The target is a bacterial HAD family hydrolase.

Target sequence: MAAERWATFDCYGTLIDWNGGIRRELVRVFGEERADAQLARYHEIEPALQADGERTYREVMTAAMAELGAPVGEEAGLAAALPSWEPFPEAPAALEEARARGWKLGVLSNTDRDLIESSLAQIGVPFELAIVASEIGSYKPAHAHWLRFFEETDAPRDLHVHVAQSHYHDIVPARELGLRTIWINRYGERREPRPSRELPDLSGVPGALDELVPA

Starting sequence of the minibinder: MTKRLSEADALFALAMVRYTEKRPDVPVRFAGKIEADDAEVLKRIYDAGEFKKIKDAEDLIRLAERYERQ

A model of the two together, with the target as the first chain:
């Protein structure tokens, strides 16, 4: 049997428009005027809440909403809303095309099992496996997601590419592990270390995957 | 024919060993993930208990050079 090529993906921010989803909930709870400031604060505080690996992602989101000042009874609203967050428009087609070209798909996400299953259902494209933070007791940028992936699969490192929007959570640790990366630089940032490839959205991913690891 | 372990392979090997330190049920496996000649050297280093002394990829690369013939 020919050796299989694997593409692993970050989910929230890469496949699912999590900033849109988070912002919508912040508007509902805090109002339009405060939503942008609260979104920025959310991204500032979330990494610390994840750092020791002791919280589920549902607990992280709930704690973050509490720290943002959500009223009693609203703190769990963000986690309750997450299953409704939608994929970026180009994501399903890019993933289907990658599969049609022979790529096996995995998702490596800082989330919970039930949450990732809901998000994958929204995407509507099959993934061979999902590795989630609360099951492994560890959040990216720690290395455990990738090491668990290689433990659970027979994927050769030379036939693997990691695809993600977050430079901090994904590109940095994947490069520390010596892995090939496609950085989905949706916001035009300039960051080091450099990815193997850089794209503005997922539309070019199937081609970039084939260029990095030809069939 | 140099025997120098690549930086990418050294980084991966270090991460794998660190990962298994918290998972004693998971054996360290270099074969299949790292080129066979390098995997053999890394296994010798691992079995000798030398990973405890290694701080980074450059340390591992230098140690691997010493484990290779000549």
């Amino acid at each position: 049997m020919a050796a299989e090529r694997w593409a692993t993906f970050d989910c929230y921010g890469t496949l699912i428009d999590w900033n849109g989803g988070i912002r919508r909930e912040l508007v509902r709870v805090f109002g339009e005027e405060r939503a942008d400031a609260q979104l920025a604060r959310y991204h500032e505080i979330e990494p610390a809440l994840q750092a020791d690996g002791e919280r589920t992602y549902r607990e992280v989101m709930t704690a973050a909403m509490a720290e943002l000042g959500a009223p009693v009874g609203e703190e769990a609203g963000l986690a309750a809303a997450l299953p409704s967050w939608e994929p970026f428009p180009e994501a399903p087609a890019a993933l289907e095309e990658a599969r049609a070209r022979g790529w096996k798909l995995g998702v490596l996400s800082n989330t919970d099992r039930d949450l990732i299953e809901s998000s994958l259902a929204q995407i509507g494209v099959p993934f061979e496996l999902a590795i989630v933070a609360s099951e492994i007791g560890s959040y990216k940028p720690a290395h455990a997601h990738w090491l668990r992936f290689f433990e659970e699969t027979d994927a050769p490192r030379d036939l693997h590419v990691h695809v993600a929007q977050s430079h901090y959570h994904d590109i940095v640790p994947a490069r520390e592990l010596g892995l090939r990366t496609i950085w989905i630089n949706r916001y035009g940032e300039r960051r080091e270390p450099r990815p193997s490839r850089e794209l503005p959205d997922l539309s070019g991913v199937p081609g970039a995957l084939d260029e990095l690891v030809p069939a | 024919m140099t025997k120098r372990l690549s930086e990418a392979d050294a980084l991966f090997a270090l991460a794998m060993v660190r990962y298994t330190e918290k998972r004693p049920d998971v054996p360290v496996r270099f074969a299949g993930k790292i080129e066979a000649d390098d995997a053999e050297v890394l296994k010798r280093i691992y079995d000798a208990g030398e990973f405890k002394k290694i701080k980074d990829a450059e340390d591992l690369i230098r140690l691997a050079e010493r484990y290779e013939r000549q």

The structures and effects described here are computed predictions, and none has been tested by experiment.

How would Tyr19Thr, in the binder's first helix, change its engagement with the target?

Prediction: It weakens engagement. Tyr19 lies against the target's Ala144 and Leu147 and hydrogen-bonds to Arg148 and Glu151. Threonine keeps only the Leu147 contact, the binder shifts, and its Arg23 loses a salt bridge to Glu151. Threonine has a hydroxyl too, but probably holds it too close to the backbone to reach these partners.

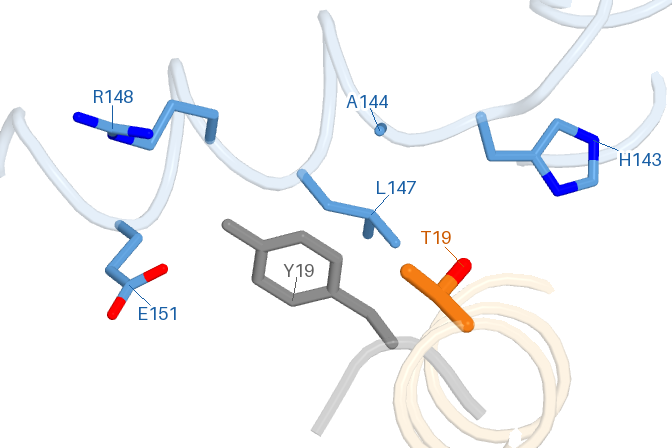
Tyr19Thr beside target His143, Ala144, Leu147, Arg148 and Glu151, with the old side chain gray, the new one orange and the target's residues blue. In every panel, a dashed line is a polar contact in that particular model; the text follows the consensus of the predictions, so the two can differ.

Is the Tyr19His/Arg23Gly variant predicted to be the better binder?

Prediction: No, it is comparable to the starting design, which remains the current lead. Histidine still rests on the target's Ala144 and Leu147, though without tyrosine's hydrogen bonds. Glycine, in the binder's loop, gives up the salt bridge to Glu151 but also removes a positive charge near the target's Arg148. The binder's Arg29 now pairs with Glu151, so gains and losses may cancel.

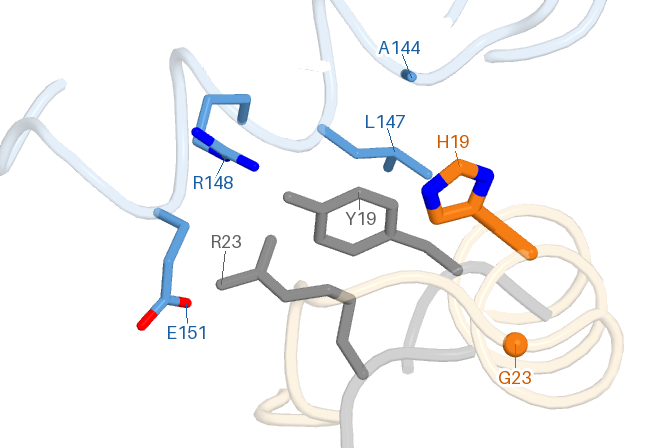
Tyr19His/Arg23Gly with target Ala144, Leu147, Arg148 and Glu151.

True or false: relative to the current lead, Tyr19Ile would favor binding?

Prediction: False; it would strongly disfavor binding. No reliable bound arrangement emerges, so there are no new contacts to compare. Isoleucine, like threonine, branches close to the backbone, and it may be a poor substitute for a flat ring lying across the target's Ala144 and Leu147. Hydrophobicity alone does not seem to be enough.

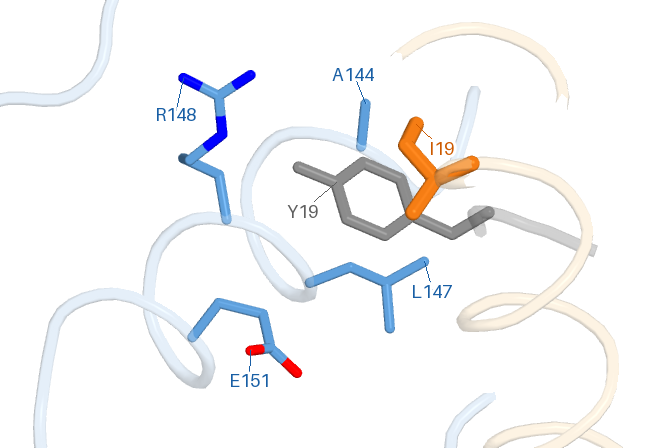
Tyr19Ile with target Ala144, Leu147, Arg148 and Glu151.

Would the Arg44Ala variant be a stronger or a weaker candidate for binding?

Prediction: Neither; it seems equivalent. Position 44 is in the binder's second helix, and neither side chain makes lasting contact with the target, which probably explains why the charge can go. The current lead stays.

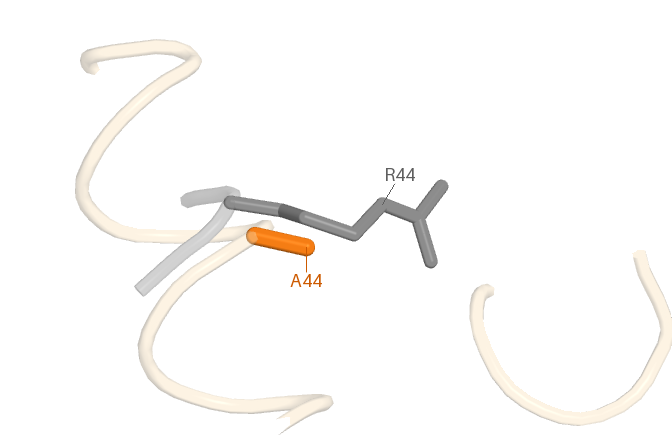
Arg44Ala, with no target residue near enough to draw.

Does Arg29Ile/Ile34Met raise binding?

Prediction: It doesn't; it lowers it. In the binder's loop, Arg29 grazes the target's Phe150 and Glu151, and Ile34 grazes Arg157; neither replacement keeps a steady contact. The binder's Arg23 also loses its salt bridge, and Lys33 its hydrogen bonds to the backbone of target Thr153 and Ala155. The pair may unsettle the loop, but we cannot separate their effects.

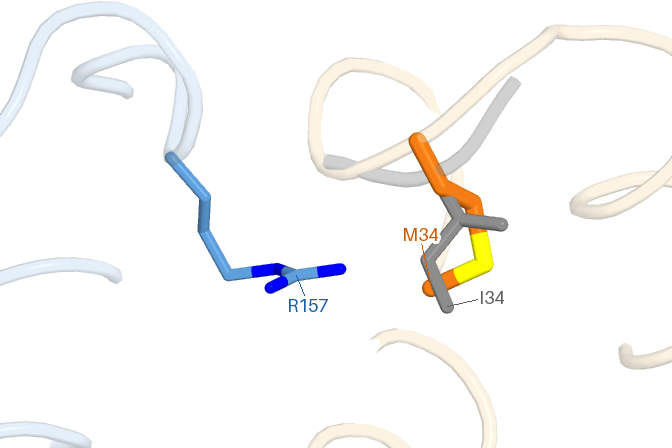
Ile34Met with target Arg157.

What would Gly32Ile do to engagement with the target?

Prediction: It weakens it. Gly32, in the binder's loop, only brushes the target's Pro156, whereas isoleucine settles against Asp154. However, the binder's Lys33 loses its backbone hydrogen bond to Arg157, and Tyr19 leaves Ala144. Glycine permits backbone shapes that isoleucine resists, so the new contact may come at the cost of the loop's fit.

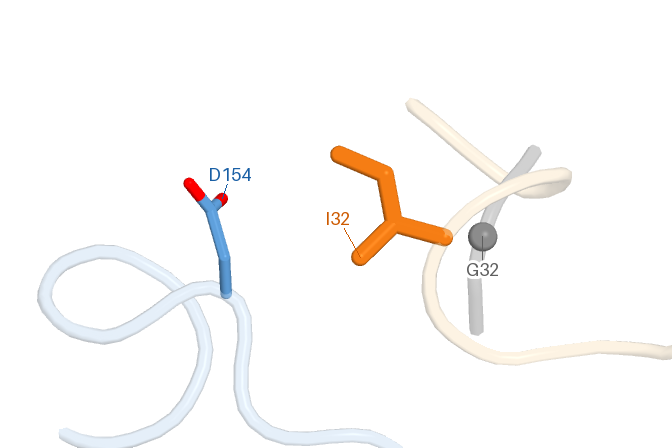
Gly32Ile with target Asp154.

Is Lys33Met predicted to make a better binder?

Prediction: Yes, and it becomes the current lead. Lysine, in the binder's loop, leans on the target's Phe150 and hydrogen-bonds to the backbone of Phe150, Thr153 and Ala155. Methionine gives up those bonds, fits against Phe150 and Asp154, and keeps the backbone hydrogen bond to Arg157. Plausibly, a flexible nonpolar chain covers Phe150 without the cost of stripping water from a charge.

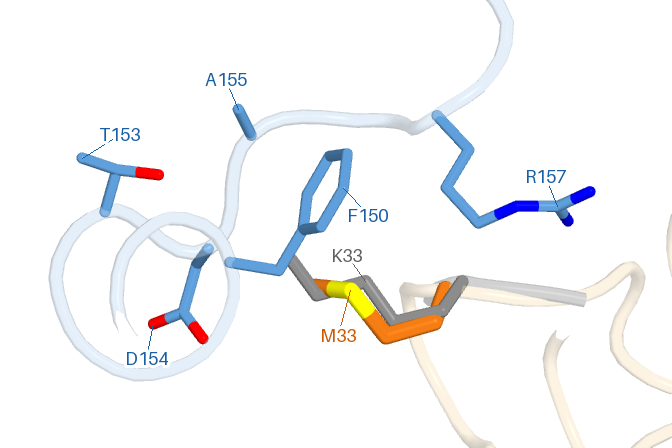
Lys33Met with target Phe150, Thr153, Asp154, Ala155 and Arg157.

True or false: Tyr19His/Met33Tyr would favor binding over the current lead?

Prediction: False; it would disfavor binding by a wide margin. His19 keeps the target's Ala144 and Leu147 but loses the hydrogen bond to Glu151. Tyr33 touches Phe150 and Arg157 and bonds to the Phe150 backbone, yet loses the Asp154 contact and the backbone hydrogen bond to Arg157. Histidine was tolerated earlier, which casts suspicion on the rigid ring at 33, although neither mutation is tested alone.

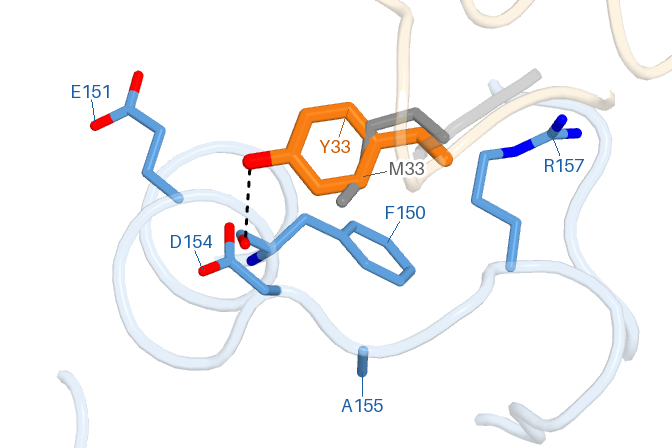
Met33Tyr with target Phe150, Glu151, Asp154, Ala155 and Arg157.

Would Leu11Tyr/Thr20Leu give a stronger or a weaker candidate for binding?

Prediction: Stronger, it seems, and both first-helix mutations enter the current lead. Leu11 touches the target's Glu176, while tyrosine also reaches His143 and Leu177. Thr20 has no steady partner, while leucine lies along Glu151, whose side chain has a nonpolar stem. The binder's Met16 also gains contact with Leu147. This round alone cannot tell us which mutation helps.

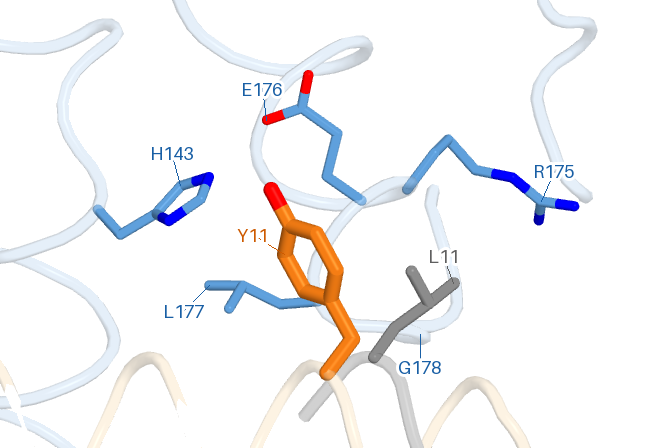
Leu11Tyr with target His143, Arg175, Glu176, Leu177 and Gly178.

Say whether Tyr19Asp raises binding.

Prediction: It doesn't; it lowers it. Aspartate forms a salt bridge with the target's Arg148 and still touches Leu147, but loses tyrosine's packing on Ala144 and Arg148 and its hydrogen bond to Glu151. The binder's Met16 and Leu20 lose their contacts as well. A charge pair apparently cannot replace the ring, particularly with the negative Glu151 nearby.

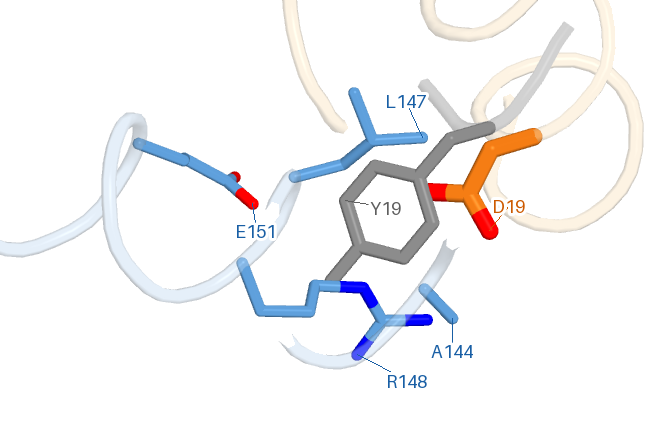
Tyr19Asp with target Ala144, Leu147, Arg148 and Glu151.

How would Tyr11Leu change the binder's engagement?

Prediction: It strengthens engagement, giving a new current lead. The restored leucine trades the target's His143, Glu176 and Leu177 for Gly178. The binder's Ala8 regains Gly178 too, and Met16 reaches Phe150, so the smaller side chain may let the helix seat better. This design differs from the Lys33Met lead only by Thr20Leu, which therefore earns the credit for the earlier gain.

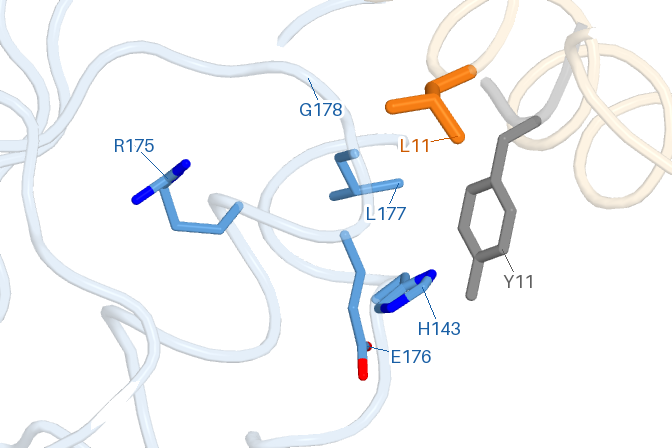
Tyr11Leu with target His143, Arg175, Glu176, Leu177 and Gly178.

Is the Glu7Pro variant expected to bind better?

Prediction: No, worse. Neither residue has a lasting target contact from this spot in the binder's first helix. Even so, the binder's Ala8 and Leu11 leave Gly178 and Met16 leaves Phe150, while Leu11 and Phe12 find other partners. Proline restricts the backbone and cannot donate a helical hydrogen bond, so it may alter how the helix presents its neighbors.

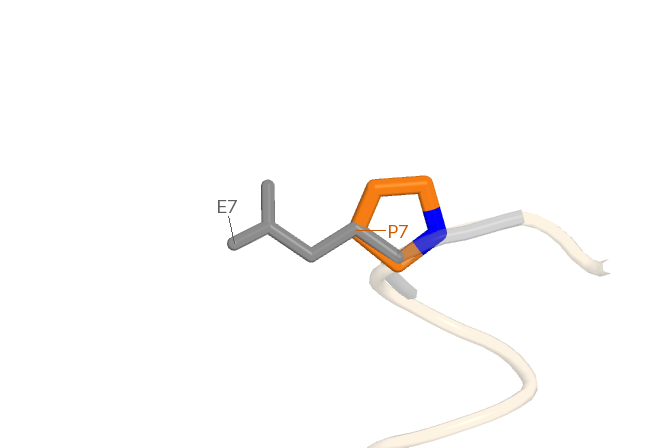
Glu7Pro, with the old binder laid onto the new pose and no target residue near enough to draw.

True or false: Leu20Arg/Ala31Val would favor binding?

Prediction: False; it would sharply disfavor it. We might expect arginine to pair with the target's Glu151, but it makes no steady contact, and leucine's packing there is gone. Valine, in the binder's loop, loses alanine's faint touch on Asp154. The binder's Met16 also comes away from Leu147 and Phe150. Losing Leu20 is a plausible cause, though Val31 may contribute.

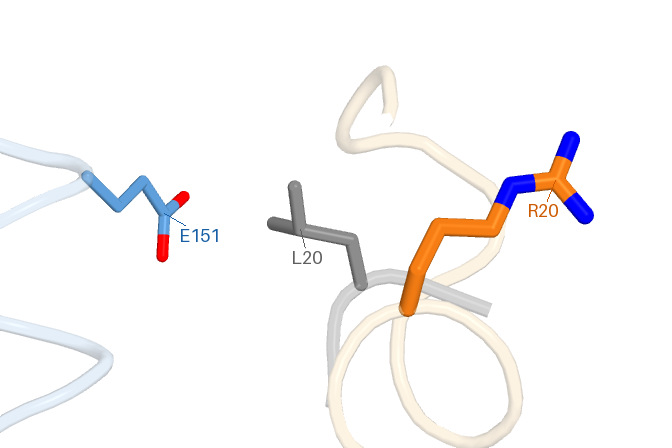
Leu20Arg with target Glu151.

Would the Ala8Glu/Tyr19Trp variant be a stronger or a weaker candidate for binding?

Prediction: Stronger, it seems, and both mutations join the current lead. Glu8, in the first helix, touches the target's Gly178 just as alanine does. Trp19 keeps Leu147, Arg148 and the hydrogen bond to Glu151, and recovers Ala144, which the current lead's tyrosine no longer reached. A broader ring that still donates a hydrogen bond is an appealing explanation, but its effect is not separated from that of Glu8.

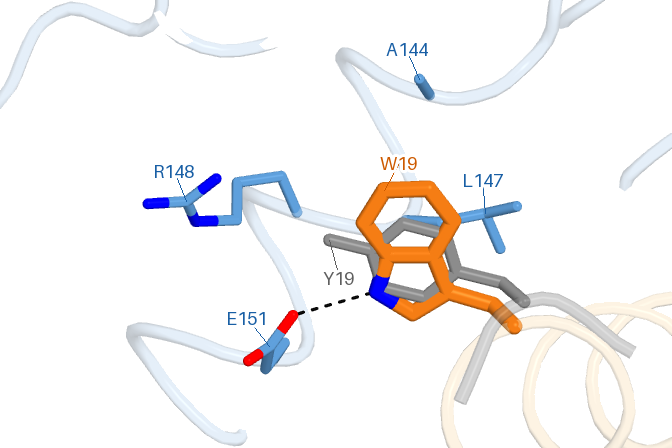
Tyr19Trp with target Ala144, Leu147, Arg148 and Glu151.

Does Leu11Ile raise binding?

Prediction: It doesn't; binding is about flat. Isoleucine rests on the target's Leu177 where leucine rests on Gly178. These similarly sized nonpolar side chains appear to trade one contact for another of like value, and the current lead keeps leucine.

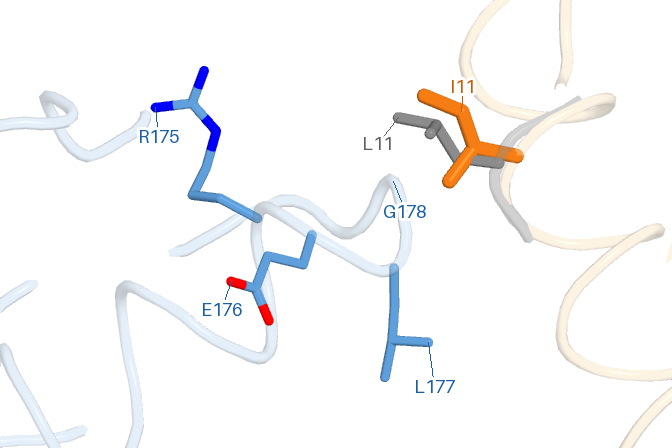
Leu11Ile with target Arg175, Glu176, Leu177 and Gly178.

How would Leu20Asn change engagement with the target?

Prediction: It weakens engagement greatly. Asparagine loses leucine's contact with the target's Glu151 and finds no steady replacement. The binder shifts, with Glu8 and Leu11 leaving Gly178 and Phe12 leaving Leu179, and the new contacts elsewhere apparently do not compensate. Since threonine also fares worse here, leucine's nonpolar bulk probably helps hold the helix in place.

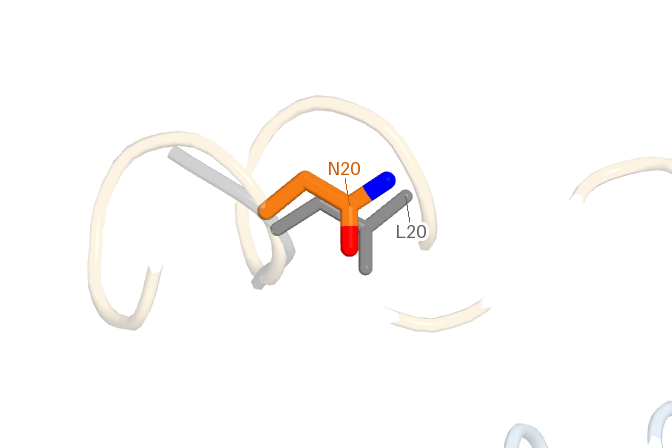
Leu20Asn, with the old binder laid onto the new pose and no target residue near enough to draw.

The best design overall carries Ala8Glu/Tyr19Trp/Thr20Leu/Lys33Met. It is predicted to be a far better binder than the starting design, and its interface is modelled with confidence.

Final sequence: MTKRLSEEDALFALAMVRWLEKRPDVPVRFAGMIEADDAEVLKRIYDAGEFKKIKDAEDLIRLAERYERQ

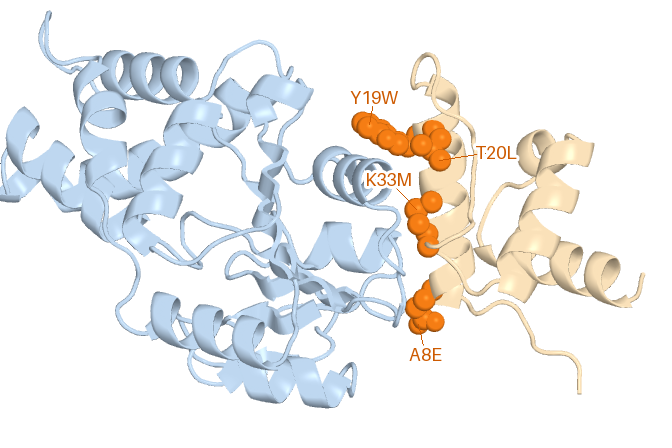
The whole final complex, with the target pale blue, the binder pale orange and the side chains that differ from the start as orange spheres.

So what does this target want from a binder? The predictions favor covering its helix from Ala144 to Glu151 with an aromatic ring at binder position 19, ideally one that hydrogen-bonds to Glu151, alongside leucine at 20 and methionine at 16. They favor a flexible nonpolar side chain at 33 against the target's Phe150 and Asp154, with its backbone bonded to Arg157. A medium-sized aliphatic residue suits position 11, near the target's Leu177 and Gly178.

The best design also retains Phe12 against the target's Phe150, Arg157 and Leu179, and salt bridges from Asp9 to Arg157, Arg23 to Glu151 and Arg29 to Asp154, although none of these binder residues was mutated alone.

The predictions argue against short or branched replacements for the ring at 19, polar residues at 20, tyrosine at 11 and possibly at 33, proline at 7, and isoleucine in place of the loop's Gly32. Throughout, a new contact seems to help only when the rest of the binder stays well seated.